# Side-chain swaps in a minibinder against a PadR family regulator

A binder for this site must cover a helical surface rich in tryptophan and aliphatic side chains while also accommodating a neighbouring loop of mixed charge. The target is a DNA-binding transcriptional regulator of the PadR family from Actinomycetes, possibly a single domain of it, and the binder is a 64-residue miniprotein with two helices. All structures and effects on binding described here are computed, so they are plausible estimates and not measurements.

Target sequence: MNSVRLLVLGALRRRGRAHGYQVRTDLESWGAHEWSTATSGSVYHALRSMAGKGLLVAHETAPSAAGGPPRTEYELTDAGEQEYLTLLSRALADREPGLDVLGAAIGLIEDLPREQALRMLRERSRAMRDWRTSITAHLPADTDLDTWGPVGEVLSLWLTTADTGAQWTDRLIRRLEEGAFTMADEAADSTE

Starting binder: MTEAEDIRADEQMDEYIAKIPALVAEKIAAGDGADRRLIADFKYLISVYYPRRKKRKRERAARR

Predicted starting complex, target first:
Amino acid sequence: MNSVRLLVLGALRRRGRAHGYQVRTDLESWGAHEWSTATSGSVYHALRSMAGKGLLVAHETAPSAAGGPPRTEYELTDAGEQEYLTLLSRALADREPGLDVLGAAIGLIEDLPREQALRMLRERSRAMRDWRTSITAHLPADTDLDTWGPVGEVLSLWLTTADTGAQWTDRLIRRLEEGAFTMADEAADSTE
Amino acid sequence: MTEAEDIRADEQMDEYIAKIPALVAEKIAAGDGADRRLIADFKYLISVYYPRRKKRKRERAARR
């Protein structure tokens, strides 16, 4: 999964129905081109591809009387909404979705029900610990990875990544348990 | 590092690497597909990182 699909679906979900350039502008205002693979071309490609897959409805406007090009508006279908929530959930549960995907998912986390976000993050934390356990399985008790050359450095990097990733994830879980953010199931009051 | 310590480290590493294919097979058979990255990491470890170390050790030994 790449972050472009997730961000485009998230932007459309927030706007409802939008022109492709509005989606692009939203992603640019979020700085997505700086920390993700979201370029102007990749955004328009994602919109066309997802519309072709039935995740979006494409509404083409007639050319203007002055002969300007038609403009396409997009909106999520029910399938698009479900794909968005699925991508968001997977990004939170994945041990290593990539930093740009994880960052996008965290920025969109309020679109999930609180308990679903917690389940996904608990899965991530467990996956990090399982990774650590798999790495250390069958390591001799007196192992000094510093003596294994680059193999030892790679294993040490993986262990450090697993430990840090689990700690960060557990912290976010605790924040959610303590009531951080206003999650989707808690924003049912549509007066806002 | 002493020669004895170097031999011990190589033996420990060789034993660990030898167990990785079985570990990978267990993860695949368990259907724990959430950890495809772990499987890829271990395959790269045994296919790229480990053989490079053995090649370098042979080259140093050959100079003597």

Mutant 1. The swap Y16→Q alters helix 1 of the starting binder, where the tyrosine hydrogen-bonds to the backbone of target I135 and lies against H138, L139, W148 and L155. The Y16→Q variant is predicted to lose affinity. It cannot be placed on the target with confidence, so its new contacts are unknown. Glutamine can form hydrogen bonds, but it probably cannot replace a broad ring among these largely nonpolar neighbours. Y16 stays.

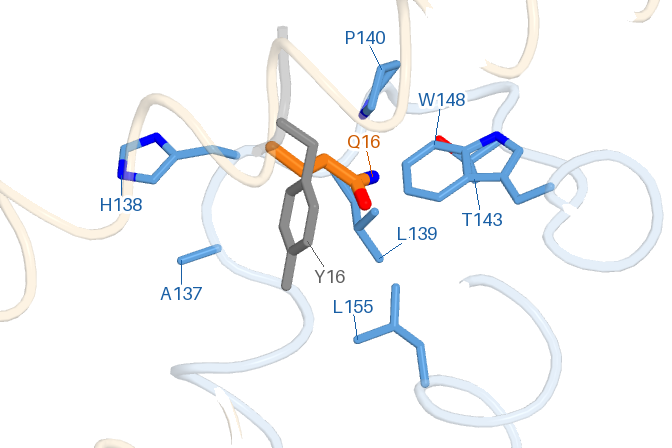
Y16→Q laid onto the earlier pose near target H138, L139, W148 and L155, with the old side chain gray, the new one orange and target residues blue. The close-ups each come from a single predicted structure, whose polar contacts are dashed; the description keeps to bonds found in a majority of the models.

Mutant 2. R37→E reverses a charge in binder helix 2. The arginine forms a salt bridge with target E96 and rests against target R95 despite their like charges. For R37→E, the computed call is worse binding. No reliable bound arrangement emerges. Although glutamate might pair with R95, the target's flanking D94 and E96 could well repel it. The swap is dropped.

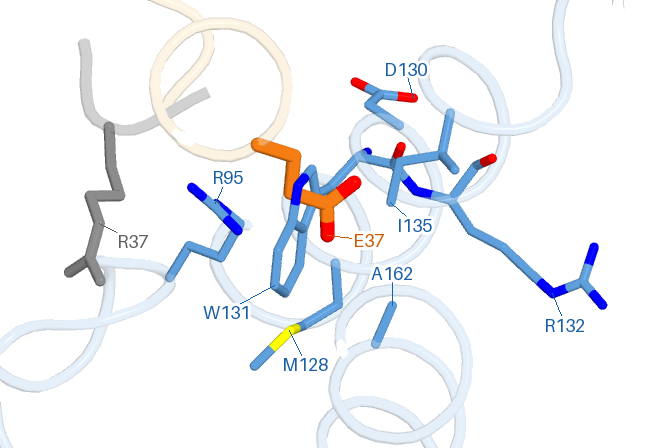
R37→E superimposed on the earlier pose, with target residues including R95, W131, R132 and I135.

Mutant 3. K19→L replaces a helix 1 lysine that leans on target H138. The short version for K19→L is likely no change in binding. Leucine touches the same histidine, suggesting that this contact needs only a stretch of hydrocarbon. Elsewhere, binder R8 loses its salt bridge to target D142, and binder R53 no longer lies against target W148, at no evident net cost. The starting binder remains the best design so far.

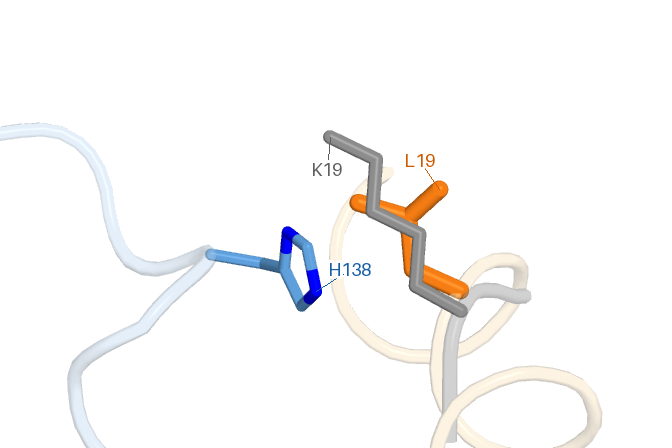
K19→L beside target H138.

Mutant 4. F42→I changes a helix 2 residue whose ring sits against target S134, I135 and W158. With F42→I installed, the design is expected to be an inferior binder. Its position on the target becomes uncertain. Isoleucine is also hydrophobic, but it is shorter and branches next to the backbone, so it may fail to span the surface that the flat ring covers. F42 is retained.

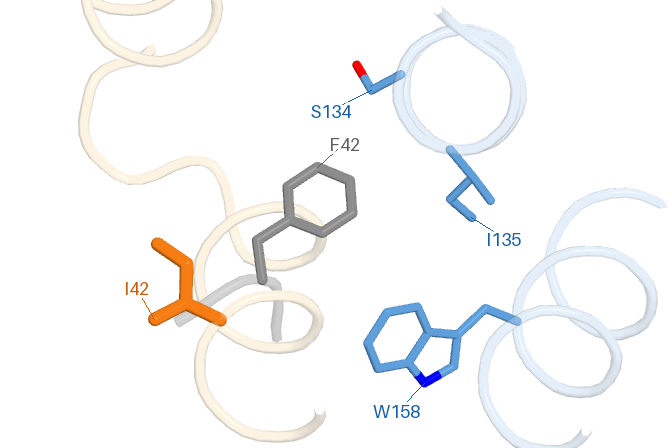
F42→I overlaid on the earlier pose, next to target S134, I135 and W158.

Mutant 5. A9→T enlarges a helix 1 alanine that touches target T147. For A9→T, predicted binding to the target is lower. There is no trustworthy pose from which to read new contacts. The space beside T147 may admit little more than a methyl group, and threonine is also less favourable in a helix than alanine. The swap is not kept.

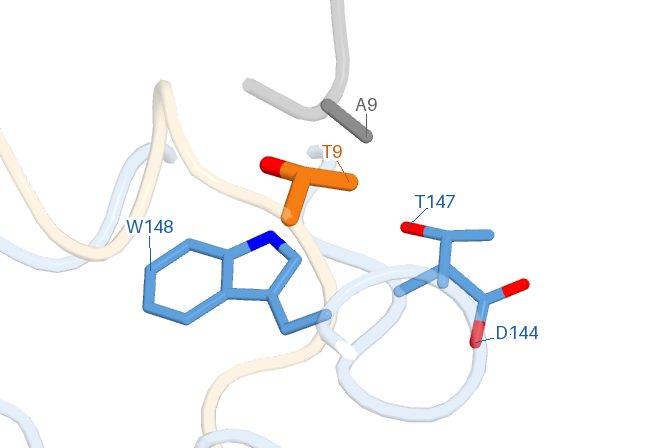
A9→T placed on the earlier pose, with target D144, T147 and W148.

Mutant 6. A9→F puts an aromatic ring in place of the same methyl group against target T147. The A9→F variant loses affinity in the prediction. Once more, the binder finds no well-defined placement. Since a modest polar residue and a large nonpolar one both fare worse than alanine, limited room is the simplest inference. Alanine stays.

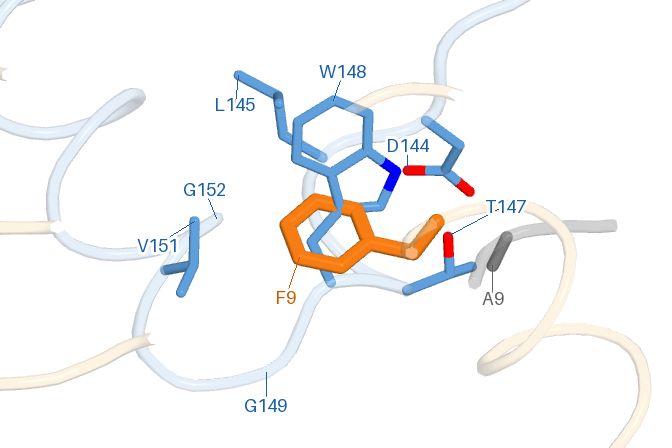
A9→F laid onto the earlier pose, near target residues including D144, T147, W148 and V151.

Mutant 7. D41→E lengthens an acidic side chain in helix 2 by one methylene. The aspartate forms a salt bridge with target R95, touches W158 and lies near the like charge of E96. The computed call on D41→E is better binding. Glutamate preserves all these relationships and also reaches target W131, resting against it and forming a hydrogen bond, while binder R53 ceases to lie against target W148. The extra length probably lets one carboxylate serve both the arginine and the tryptophan. This mutant becomes the best design so far.

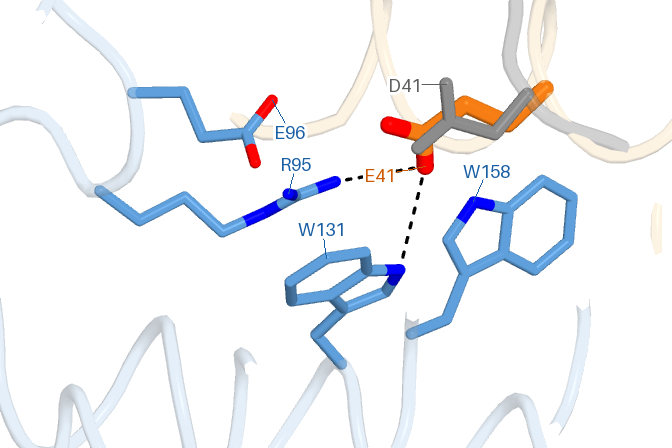
D41→E among target R95, E96, W131 and W158.

Mutant 8. R52→F, made in the design carrying E41, replaces a helix 2 arginine that has no lasting contact with the target. In short, R52→F is predicted to bind far better. The ring settles onto target W148, G149 and P150, where glycine's lack of a side chain plausibly lets a flat group approach closely. Other contacts shift too: binder L45 gains target V151 and V154, binder L38 leaves target W131, binder F42 leaves target I135 and W158, and binder R37 comes near the like charge of target R95. Newly buried nonpolar surface presumably outweighs these losses. F52 is carried forward with E41.

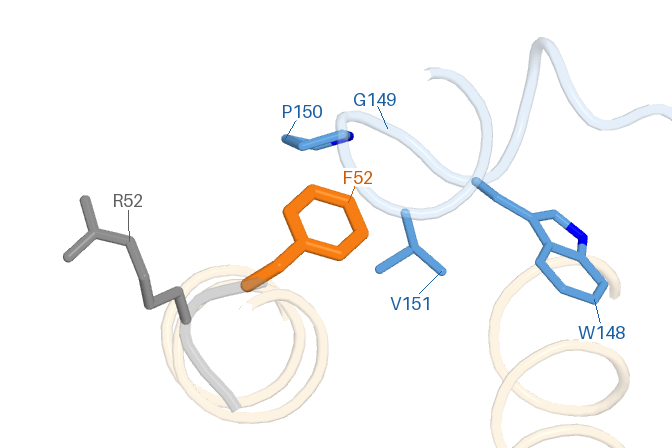
R52→F with target W148, G149, P150 and V151.

Mutant 9. F52→Y adds a hydroxyl to the ring that covers target W148, G149 and P150. With F52→Y in place, the design is expected to be an equivalent binder. Tyrosine covers the same residues, although binder R56 loses its hydrogen bond to the backbone of target T147. The shared aromatic ring appears to do the work, with no net benefit from the hydroxyl. F52 stays.

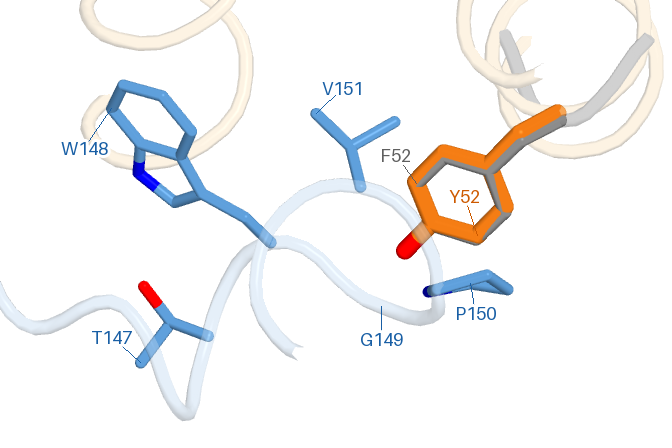
F52→Y alongside target T147, W148, G149, P150 and V151.

Mutant 10. P21→I replaces a proline within helix 1 that makes no consistent contact with the target. For P21→I, modelled binding is higher. Isoleucine does not engage the target either, so direct contacts cannot explain the result, although binder F42 regains target W158. Proline lacks the amide hydrogen needed for helical hydrogen bonding, and replacing it may give a more regular helix that better supports the binding face. I21 joins E41 and F52 in the best design so far.

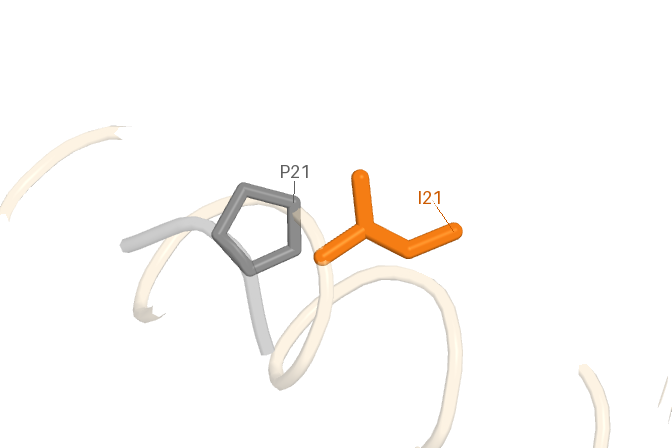
P21→I on the binder, with no target residue near enough to be drawn.

Mutant 11. R37→Q neutralizes the helix 2 arginine, which now forms a salt bridge with target D94 and lies against E96 and the like-charged R95. The R37→Q variant is predicted to keep its affinity. Glutamine retains only the contact with R95, and binder A9 loses touch with target T147. Giving up the salt bridge may be offset by relief from repulsion, so a positive charge seems dispensable here. With no gain, R37 is kept.

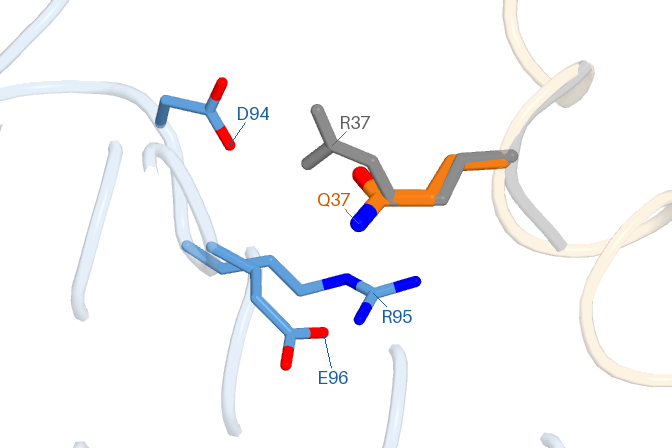
R37→Q beside target D94, R95 and E96.

Mutant 12. V48→I adds one carbon to a helix 2 valine that meets target P150 and V151. The computed call for V48→I is no difference. Isoleucine keeps V151 but exchanges P150 for target V154. Trading one hydrophobic contact for another probably leaves the amount of buried surface similar. V48 remains.

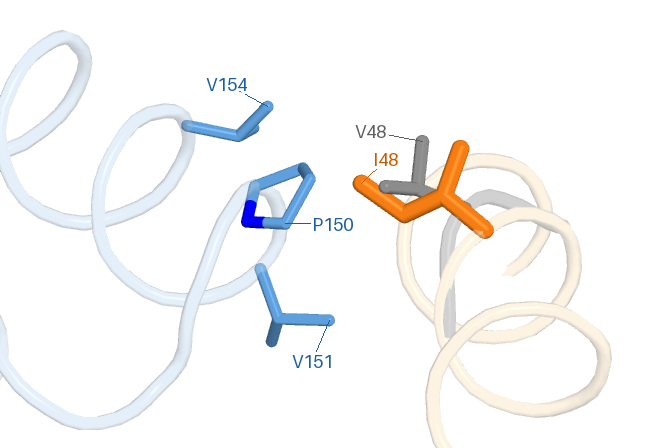
V48→I with target P150, V151 and V154.

Mutant 13. R37→F introduces a ring where the binder's arginine pairs with target D94 and runs along R95 and E96. The short version for R37→F is likely worse binding. Phenylalanine only grazes R95, and the other contacts disappear. Glutamine also lacks the salt bridge yet is tolerated, so the likelier problem is a rigid, nonpolar ring that fits poorly against this charged loop. The swap is set aside.

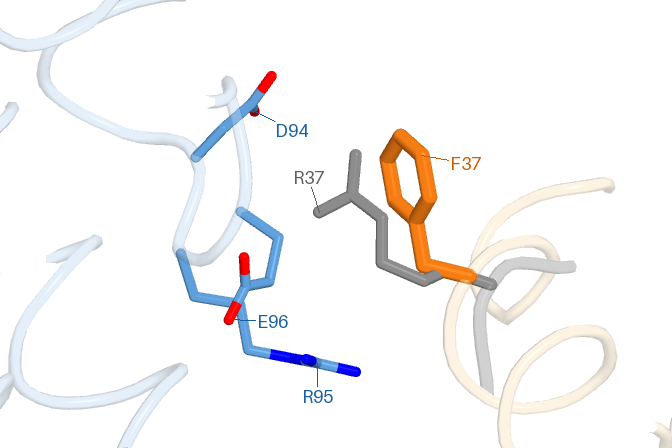
R37→F next to target D94, R95 and E96.

Mutant 14. M1→Q changes the binder's first residue, which sits in a loop and touches target T147. With M1→Q installed, the design is predicted to bind about equally well. Glutamine holds no persistent contact with the target. Chain ends are often mobile, which may explain why the methionine contact seems to be worth little. M1 is left in place.

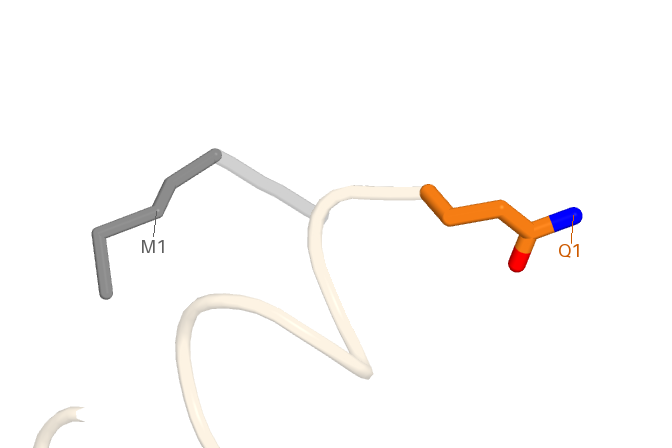
M1→Q with the old binder laid onto the new pose and no target residue within drawing distance.

Mutant 15. E41→V replaces the helix 2 glutamate that forms a salt bridge with target R95, hydrogen-bonds to W131 and lies against W131 and W158, close to E96. For E41→V, predicted binding is far lower. Valine still touches both tryptophans but can make neither polar bond, and binder R37 no longer rests on target R95 and E96. As both acids pair with R95, the missing carboxylate is the probable cause, perhaps compounded by valine's weaker preference for helices. E41 stays.

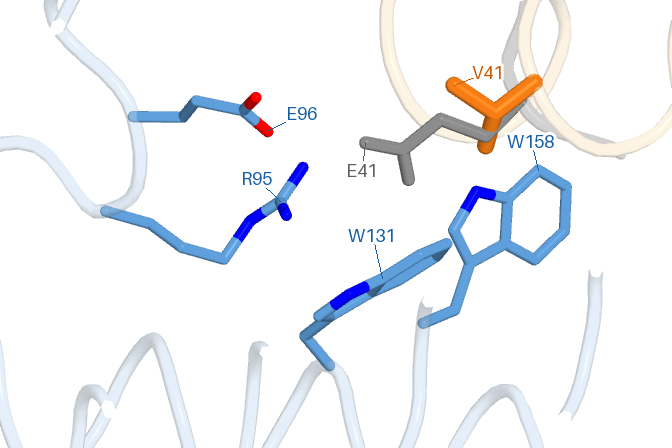
E41→V among target R95, E96, W131 and W158.

The best design overall is mutant 10, which carries D41→E, R52→F and P21→I. It is predicted to bind far better than the starting binder, and its interface is modelled with confidence.

Final binder: MTEAEDIRADEQMDEYIAKIIALVAEKIAAGDGADRRLIAEFKYLISVYYPFRKKRKRERAARR

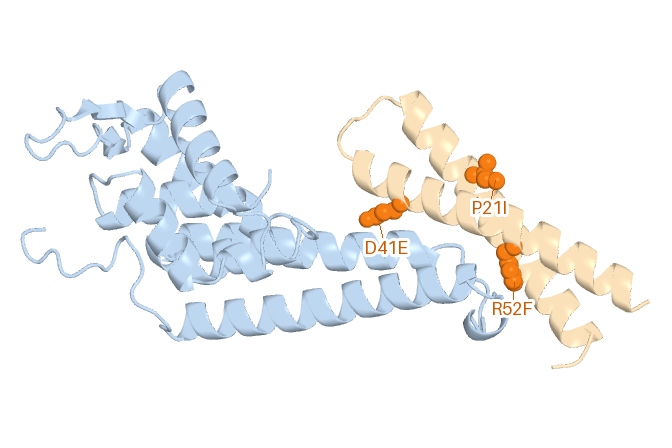
The final complex, with the target pale blue, the binder pale orange and the side chains that differ from the start shown as orange spheres.

The predictions favour a binder that combines aromatic coverage of the target's nonpolar surface with a well-placed acid. At binder position 41 they favour glutamate, which reaches both target R95 and W131. They favour rings at binder Y16, among target H138, L139, W148 and L155; at binder F42, against target S134 and W158; and at binder position 52, where phenylalanine or tyrosine covers target W148, G149 and P150. Binder M13 and L45 add hydrophobic contacts, though neither is varied here. Alanine is preferred at binder position 9, and isoleucine over proline at position 21, away from the interface.

Binder positions 1, 19 and 48 tolerate the swaps tried, and position 37 accepts arginine or glutamine. The choices predicted to weaken binding are a larger residue at 9, loss of the ring at 16 or 42, glutamate or phenylalanine at 37 and, most of all, valine in place of the acid at 41.